# Designing a nanobody against emfourin

A histidine, able both to hydrogen-bond and to offer a flat ring for packing, sits on a helix of our target: emfourin, a protealysin inhibitor from Streptomyces.

Target sequence: MDITVIRTGGQGGRPRRATLTTSDPEMADLARRAVAEGHGTPPVGGPEGFSYEITVDDAAVYCADPRLTTAQAHLITEVFQQAG

Starting nanobody: QVQLQESGGGLVQAGGSLRLSCAASERLSSDYGVGWFRQGPGKEREFAAAILWASTFTYYADSVKGRFTISRDNDKNTVYLQMNSLKPDDTAVYYCAAGKIDYVDELLRPEVYSYWGQGTQVTVSS

The two are predicted to dock like this:
């Protein structure tokens, strides 16, 4: 399973990208939950905060501050920590 | 039932620092937010900072951004609030709170927090 997270937005920041390849069943379950709760197109977010594109094995969904689900927040955390 | 115990309050001079701790009596699930709220003399309780448990997602009130840092130690079931550049206006009772959330923006809302500590006093003298 390949998981890519692209973070955009914030004030003047560069986009950040991380990719994690994993066979951990707990990560796979987290990724499926985060995708199921995502949007098919980028949501209209608040005036501040980040927007995210989460891609799992070629399927992409979108989410953004401030309405991230807990599964999305944890997936983003783990991908940036483990891929780093 | 989760019990929360705050510690680390005290008297400090303006410009000084304190570190508050909030220990939970049992392991929190990843769906929990942990937050700090404060109530100054004659004021209503207000949000200060919060973190989604076991994550890097943190939120701060505008009045404390850049001065306060929330962090956690998963092994100790403990959340910390590092308070730097303290001002007399930061004088308050600081409450730790925990509650289950579905969305990270709920961390700012006191009504999602089911468990509250007894509070620890922070006094900042001029």
């Amino acid at each position: 399973m390949d998981i890519t997270v692209i973070r955009t937005g914030g004030q003047g920041g560069r986009p950040r990208r991380a990719t994690l390849t994993t066979s951990d069943p707990e990560m796979a379950d987290l990724a499926r939950r985060a995708v199921a709760e995502g949007h098919g197109t980028p949501p209209v977010g608040g005036p501040e905060g980040f927007s995210y594109e989460i891609t799992v094995d070629d399927a992409a969904v979108y989410c953004a501050d401030p309405r991230l689900t807990t599964a999305q927040a944890h997936l983003i955390t783990e991908v940036f920590q483990q891929a780093g | 039932q989760v019990q929360l115990q705050e510690s680390g309050g005290g008297l400090v001079q303006a410009g000084g620092s304190l570190r508050l701790s909030c220990a939970a009596s049992e392991r929190l699930s990843s769906d929990y937010g942990v937050g700090w709220f404060r109530q100054g003399p004659g004021k209503e309780r207000e949000f200060a900072a919060a973190i989604l448990w076991a994550s890097t997602f943190t939120y701060y009130a505008d009045s404390v951004k850049g001065r306060f840092t929330i962090s956690r130690d998963n092994d100790k079931n403990t959340v910390y609030l590092q308070m730097n550049s303290l001002k007399p206006d930061d004088t308050a009772v600081y409450y730790c709170a925990a509650g289950k959330i579905d969305y990270v923006d709920e961390l700012l809302r006191p009504e999602v927090y089911s468990y509250w500590g007894q509070g620890t006093q922070v006094t900042v003298s001029s």

All structures and binding outcomes here are computational estimates, and none has been measured. Numbering runs sequentially along each chain, without an antibody scheme.

Initially, the binder's CDR1 and CDR2 meet that histidine, H74, while CDR3 pairs its backbone with the target stretch from P66 to T70. Each candidate changes the template, the best binder so far.

## Candidate 1

Problem: What does A54->S + V104->I do?

Solution: Computed binding goes down. In the template, A54's backbone hydrogen-bonds to target H74, and V104 lies against target L68. The candidate cannot be placed reliably, so the cause stays open.

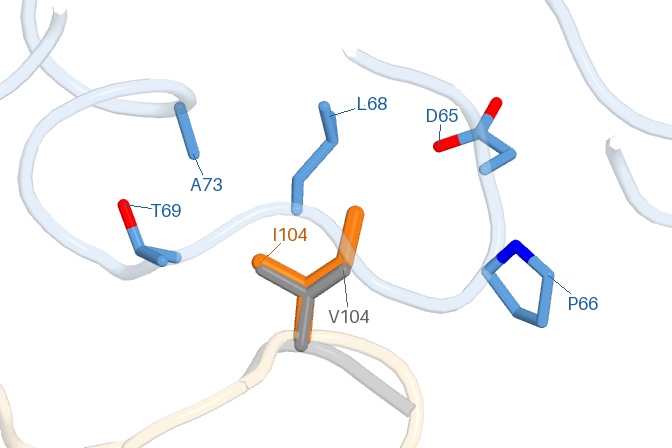
V104->I near target P66, L68 and A73, with old side chains gray, new ones orange and target residues blue. Here and below, any dashes link polar atoms that lie close in one sampled model; a bond that most other predictions lack is treated as absent in the text.

## Candidate 2

Problem: How does L52->I + T56->W fare?

Solution: It is predicted to bind worse. Binder L52 rests on target T70 and H74, and T56 hydrogen-bonds to target T77. Tryptophan may be too bulky here, but the new geometry is uncertain.

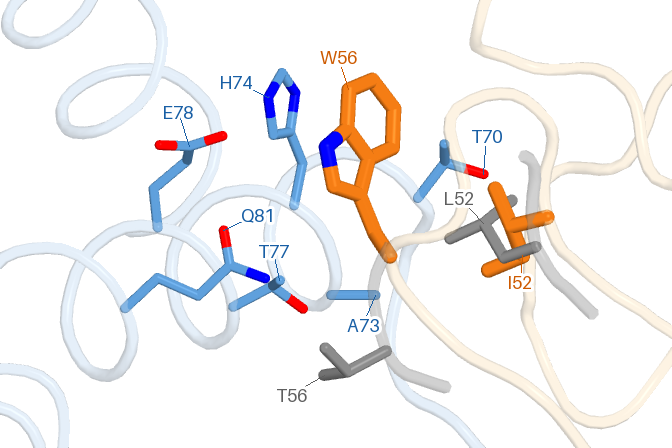
L52->I + T56->W near target T70, H74 and T77.

## Candidate 3

Problem: What follows from S55->N + I101->V?

Solution: This scores below the template. Binder S55 only grazes target H74 and T77, while I101 leans on target T70. No dependable arrangement emerges to explain the loss.

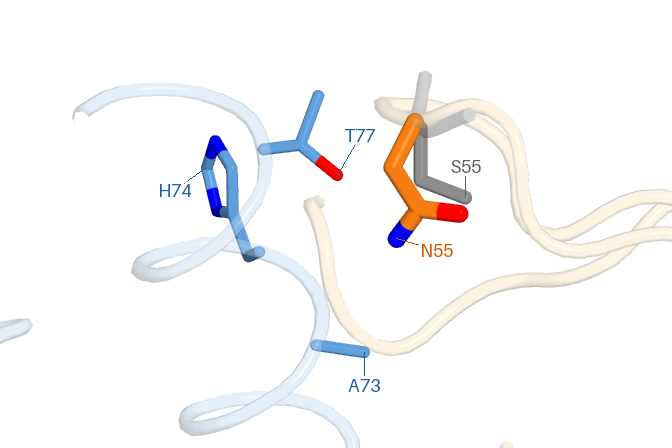
S55->N near target A73, H74 and T77.

## Candidate 4

Problem: What about W53->N + A54->Y, in CDR2?

Solution: It is predicted to bind far better and becomes the template. Binder N53 keeps the backbone hydrogen bond to target H74, whereas Y54 loses alanine's and only brushes the helix. These contacts do not explain the gain.

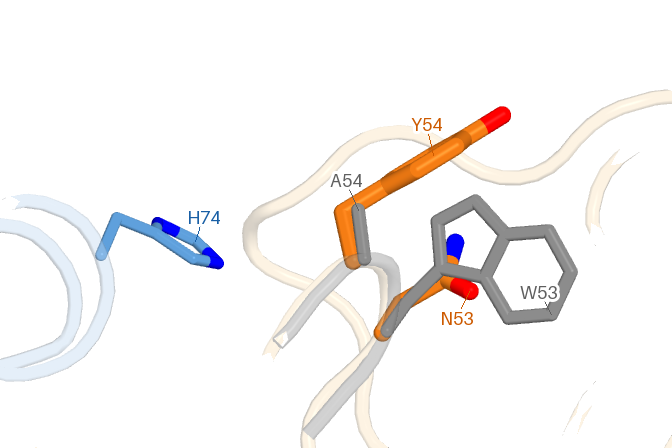
W53->N + A54->Y beside target H74.

## Candidate 5

Problem: How does CDR3 take Y103->R + D105->E?

Solution: Computed binding drops sharply. In the template, Y103 lies against target R67 and T69, and D105 forms a salt bridge with R67. The new arginine might repel R67, although the placement is too doubtful to tell.

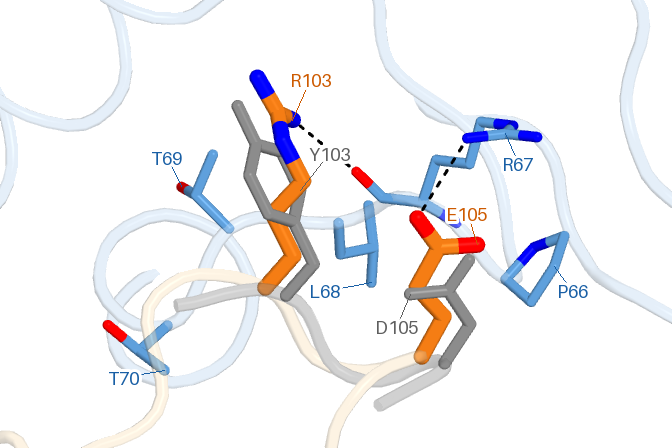
Y103->R + D105->E near target P66, R67 and T69.

## Candidate 6

Problem: What comes of S55->T + V104->M?

Solution: The pair is predicted to stabilize the complex and is carried forward. Binder T55 settles against target A73, H74 and T77, which serine hardly reached. M104 keeps the backbone bond to target L68 and trades contact with P66 for T70 and A73. Added nonpolar packing plausibly outweighs the lost contacts of binder L52 and N53 with H74, though neither change is isolated.

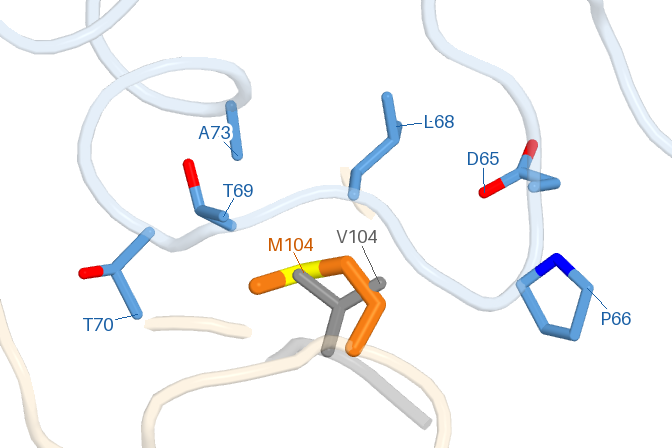
V104->M near target L68, T70 and A73.

## Candidate 7

Problem: Where does D31->N + Y59->N lead?

Solution: It scores below the template. Binder N31 preserves the hydrogen bond to target T70, but N59 loses tyrosine's bond and packing with target D65, probably for lack of reach. A salt bridge from binder K65 to target E48 also disappears.

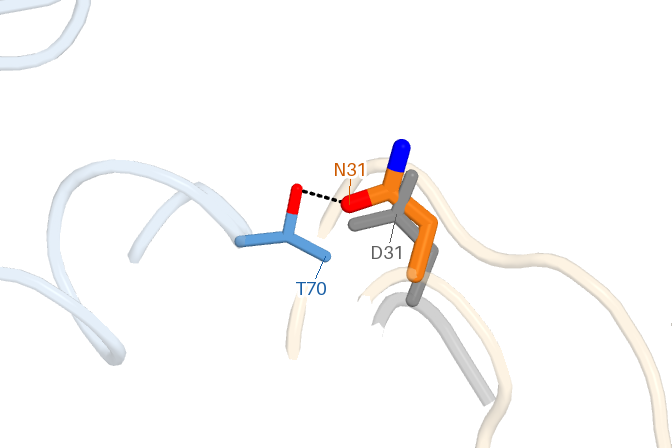
D31->N beside target T70.

## Candidate 8

Problem: What happens with S30->W + D105->Y?

Solution: Computed binding goes up, and this becomes the template. Binder W30 keeps serine's contacts with target H74 and spreads its broad ring onto T70 and A71. Y105 gives up the salt bridge to target R67 but retains the packing on P66 and R67. The backbones of binder N53 and I101 gain bonds to target H74 and T70, respectively. Wider coverage of the helix may account for the gain.

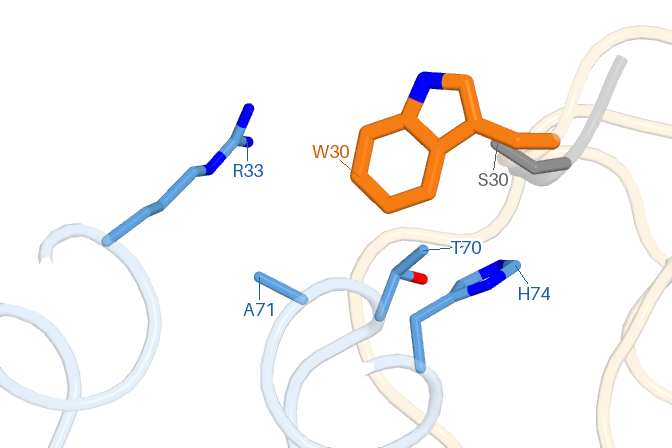
S30->W near target T70, A71 and H74.

## Candidate 9

Problem: How does Y59->V + Y103->W compare?

Solution: It is computed to be strongly unfavorable. Binder W103 adds contact with target R67 to tyrosine's with T69, but V59 loses hold of target D65. As with asparagine, a shorter residue at 59 seems unable to bridge the gap.

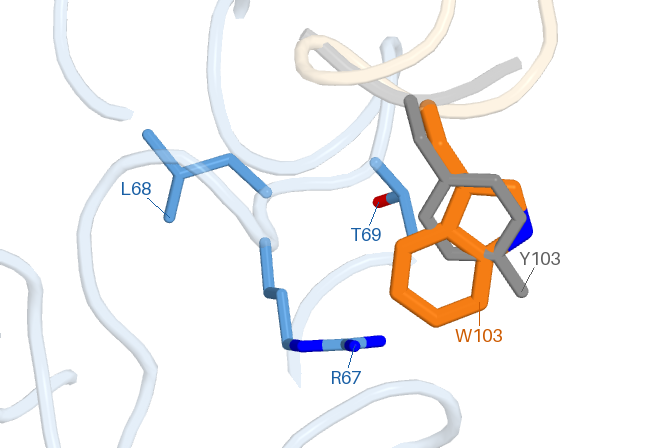
Y103->W near target R67 and T69.

## Candidate 10

Problem: What does N53->S + T55->E bring?

Solution: The candidate is predicted to bind much worse. In the template, both residues meet target H74, and T55 also rests on T77. Burying a charge there could be costly, but no trustworthy structure supports that guess.

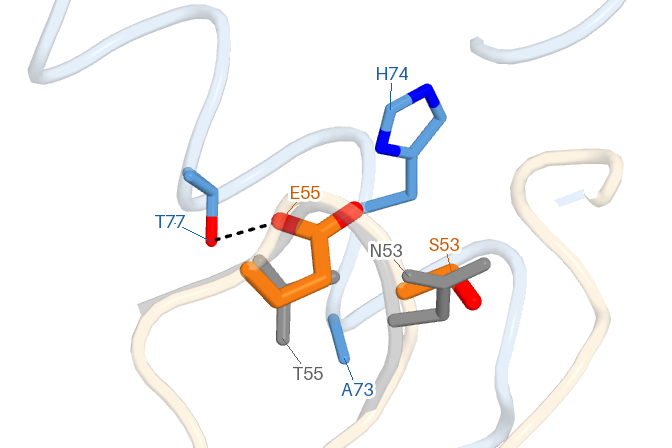
N53->S + T55->E near target H74 and T77.

## Candidate 11

Problem: What if a hydroxyl moves, through Y54->F + F57->Y?

Solution: Computed binding falls steeply. Binder F54 gains packing on target T70, A73 and H74, but Y57 leaves phenylalanine's seat among target Y52, L68, A73 and I76. Hydrogen bonds to target T77 and D65 vanish too. That largely nonpolar pocket may reject a hydroxyl, or F54 may displace the loop.

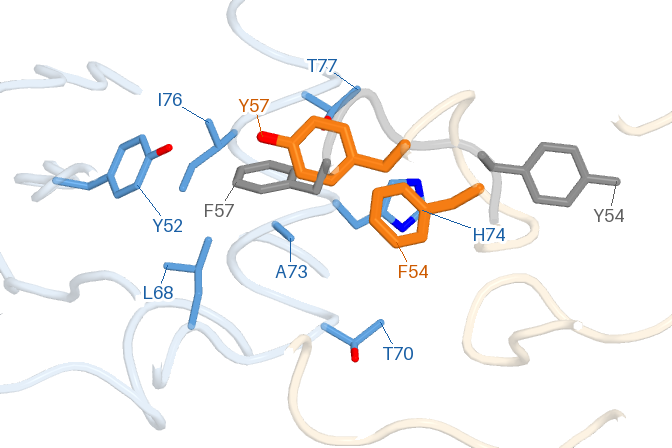
Y54->F + F57->Y near target Y52, L68, A73 and I76.

## Candidate 12

Problem: What is the effect of W30->S + N53->W?

Solution: It is predicted to destabilize the complex. Binder S30 holds target H74 but uncovers T70 and A71, and W53 loses the backbone bond to H74. Either loss could contribute.

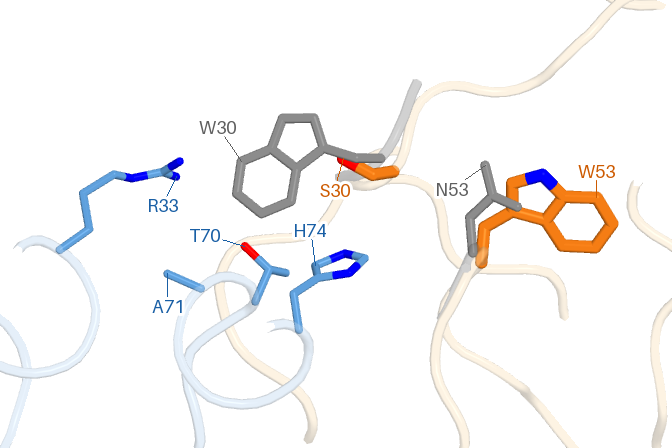
W30->S + N53->W near target T70, A71 and H74.

## Candidate 13

Problem: How about Y59->H + M104->G?

Solution: This scores far below the template. Binder Y59 normally bonds to target D65, and M104 covers target L68, T70 and A73. Glycine leaves no side chain for that job and may loosen CDR3, though the candidate's position is unresolved.

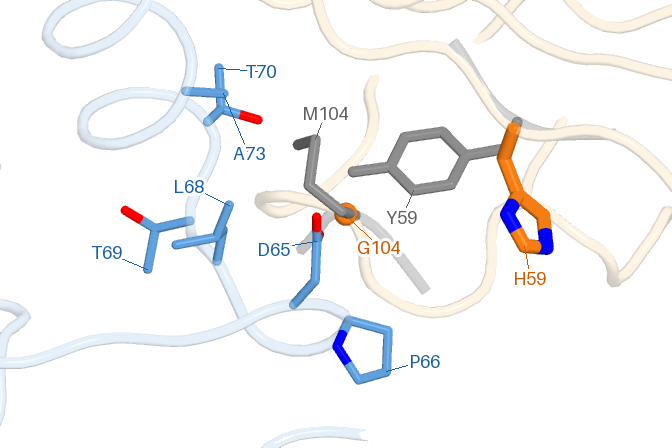
Y59->H + M104->G, laid onto the template's pose, near target D65, L68 and A73.

## Candidate 14

Problem: What results from W30->S + T55->S?

Solution: The pair is computed to be unfavorable. Binder S30 keeps only its backbone bond to target H74, and S55 merely skims H74 and T77. Both serines give up packing, which suggests that this helix rewards coverage.

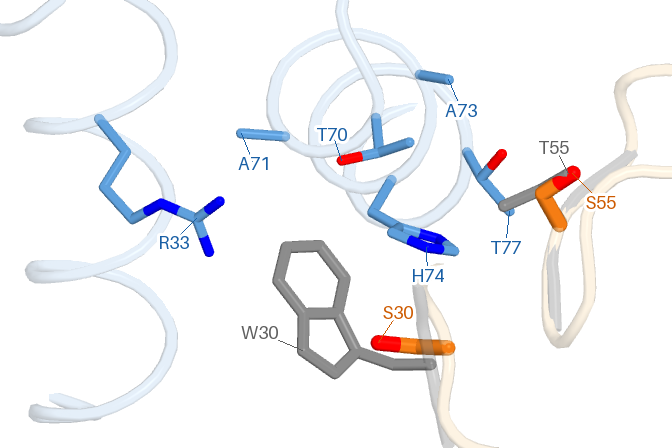
W30->S + T55->S near target A71, H74 and T77.

## Candidate 15

Problem: How does the binder respond to T56->A + Y105->S?

Solution: Computed binding goes down substantially. Binder A56 loses the side-chain hydrogen bond to target T77, and S105 loses contact with target R67. Both backbone bonds survive, so the side chains themselves probably matter.

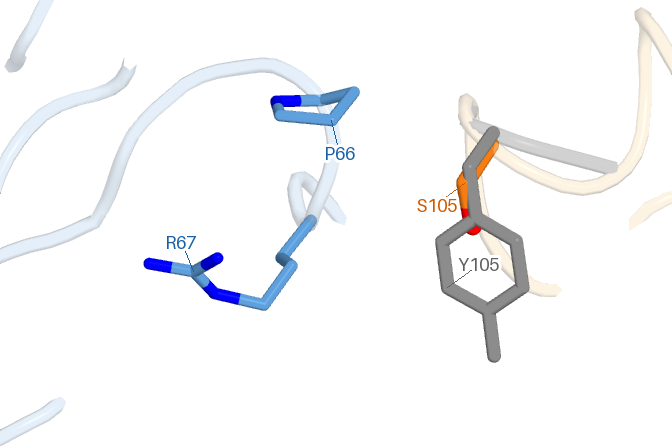
Y105->S near target P66 and R67.

## Candidate 16

Problem: What do we get from W30->Y + Y54->S?

Solution: It is predicted to bind far worse. Binder Y30 gains a hydrogen bond to target R33 but abandons T70 and A71. S54, like tyrosine, scarcely meets the helix, yet binder T56 loses its side-chain bond to target T77. Perhaps Y54 supports the loop's shape.

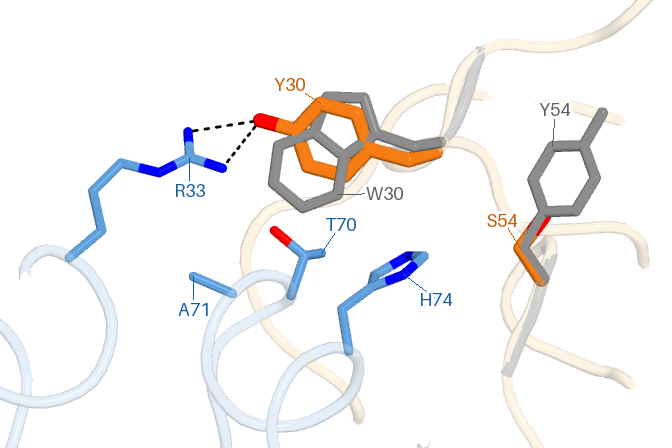
W30->Y + Y54->S near target R33, T70 and H74.

## What this target wants

Candidate 8 is the best overall, carrying S30->W + W53->N + A54->Y + S55->T + V104->M + D105->Y. It is predicted to bind far better than the start, with a confidently modelled interface.

Final sequence: QVQLQESGGGLVQAGGSLRLSCAASERLSWDYGVGWFRQGPGKEREFAAAILNYTTFTYYADSVKGRFTISRDNDKNTVYLQMNSLKPDDTAVYYCAAGKIDYMYELLRPEVYSYWGQGTQVTVSS

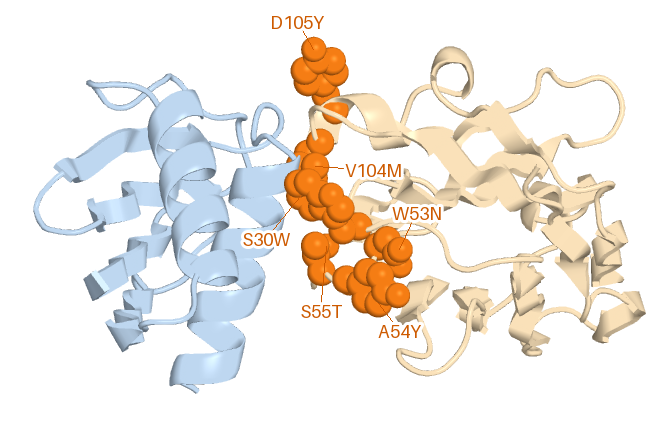
The final complex, with the target pale blue, the binder pale orange and side chains that differ from the start as orange spheres.

Because changes come in pairs, each preference is an inference. Along the target helix, the predictions favor a broad ring at binder 30 over T70, A71 and H74, and threonines at 55 and 56 to pack against and bond to T77. They favor binder N53 with Y54, for reasons the contacts leave unclear. Binder 57 suits phenylalanine in the largely nonpolar pocket, and 59 suits a tyrosine long enough to reach target D65.

In CDR3, the predictions favor backbone pairing with target P66, L68 and T70, a long nonpolar side chain at 104, and tyrosine at 105, where a salt bridge appears dispensable. They weigh against shrinking these contact residues, adding charge at binder 55 or 103, or putting a hydroxyl on F57.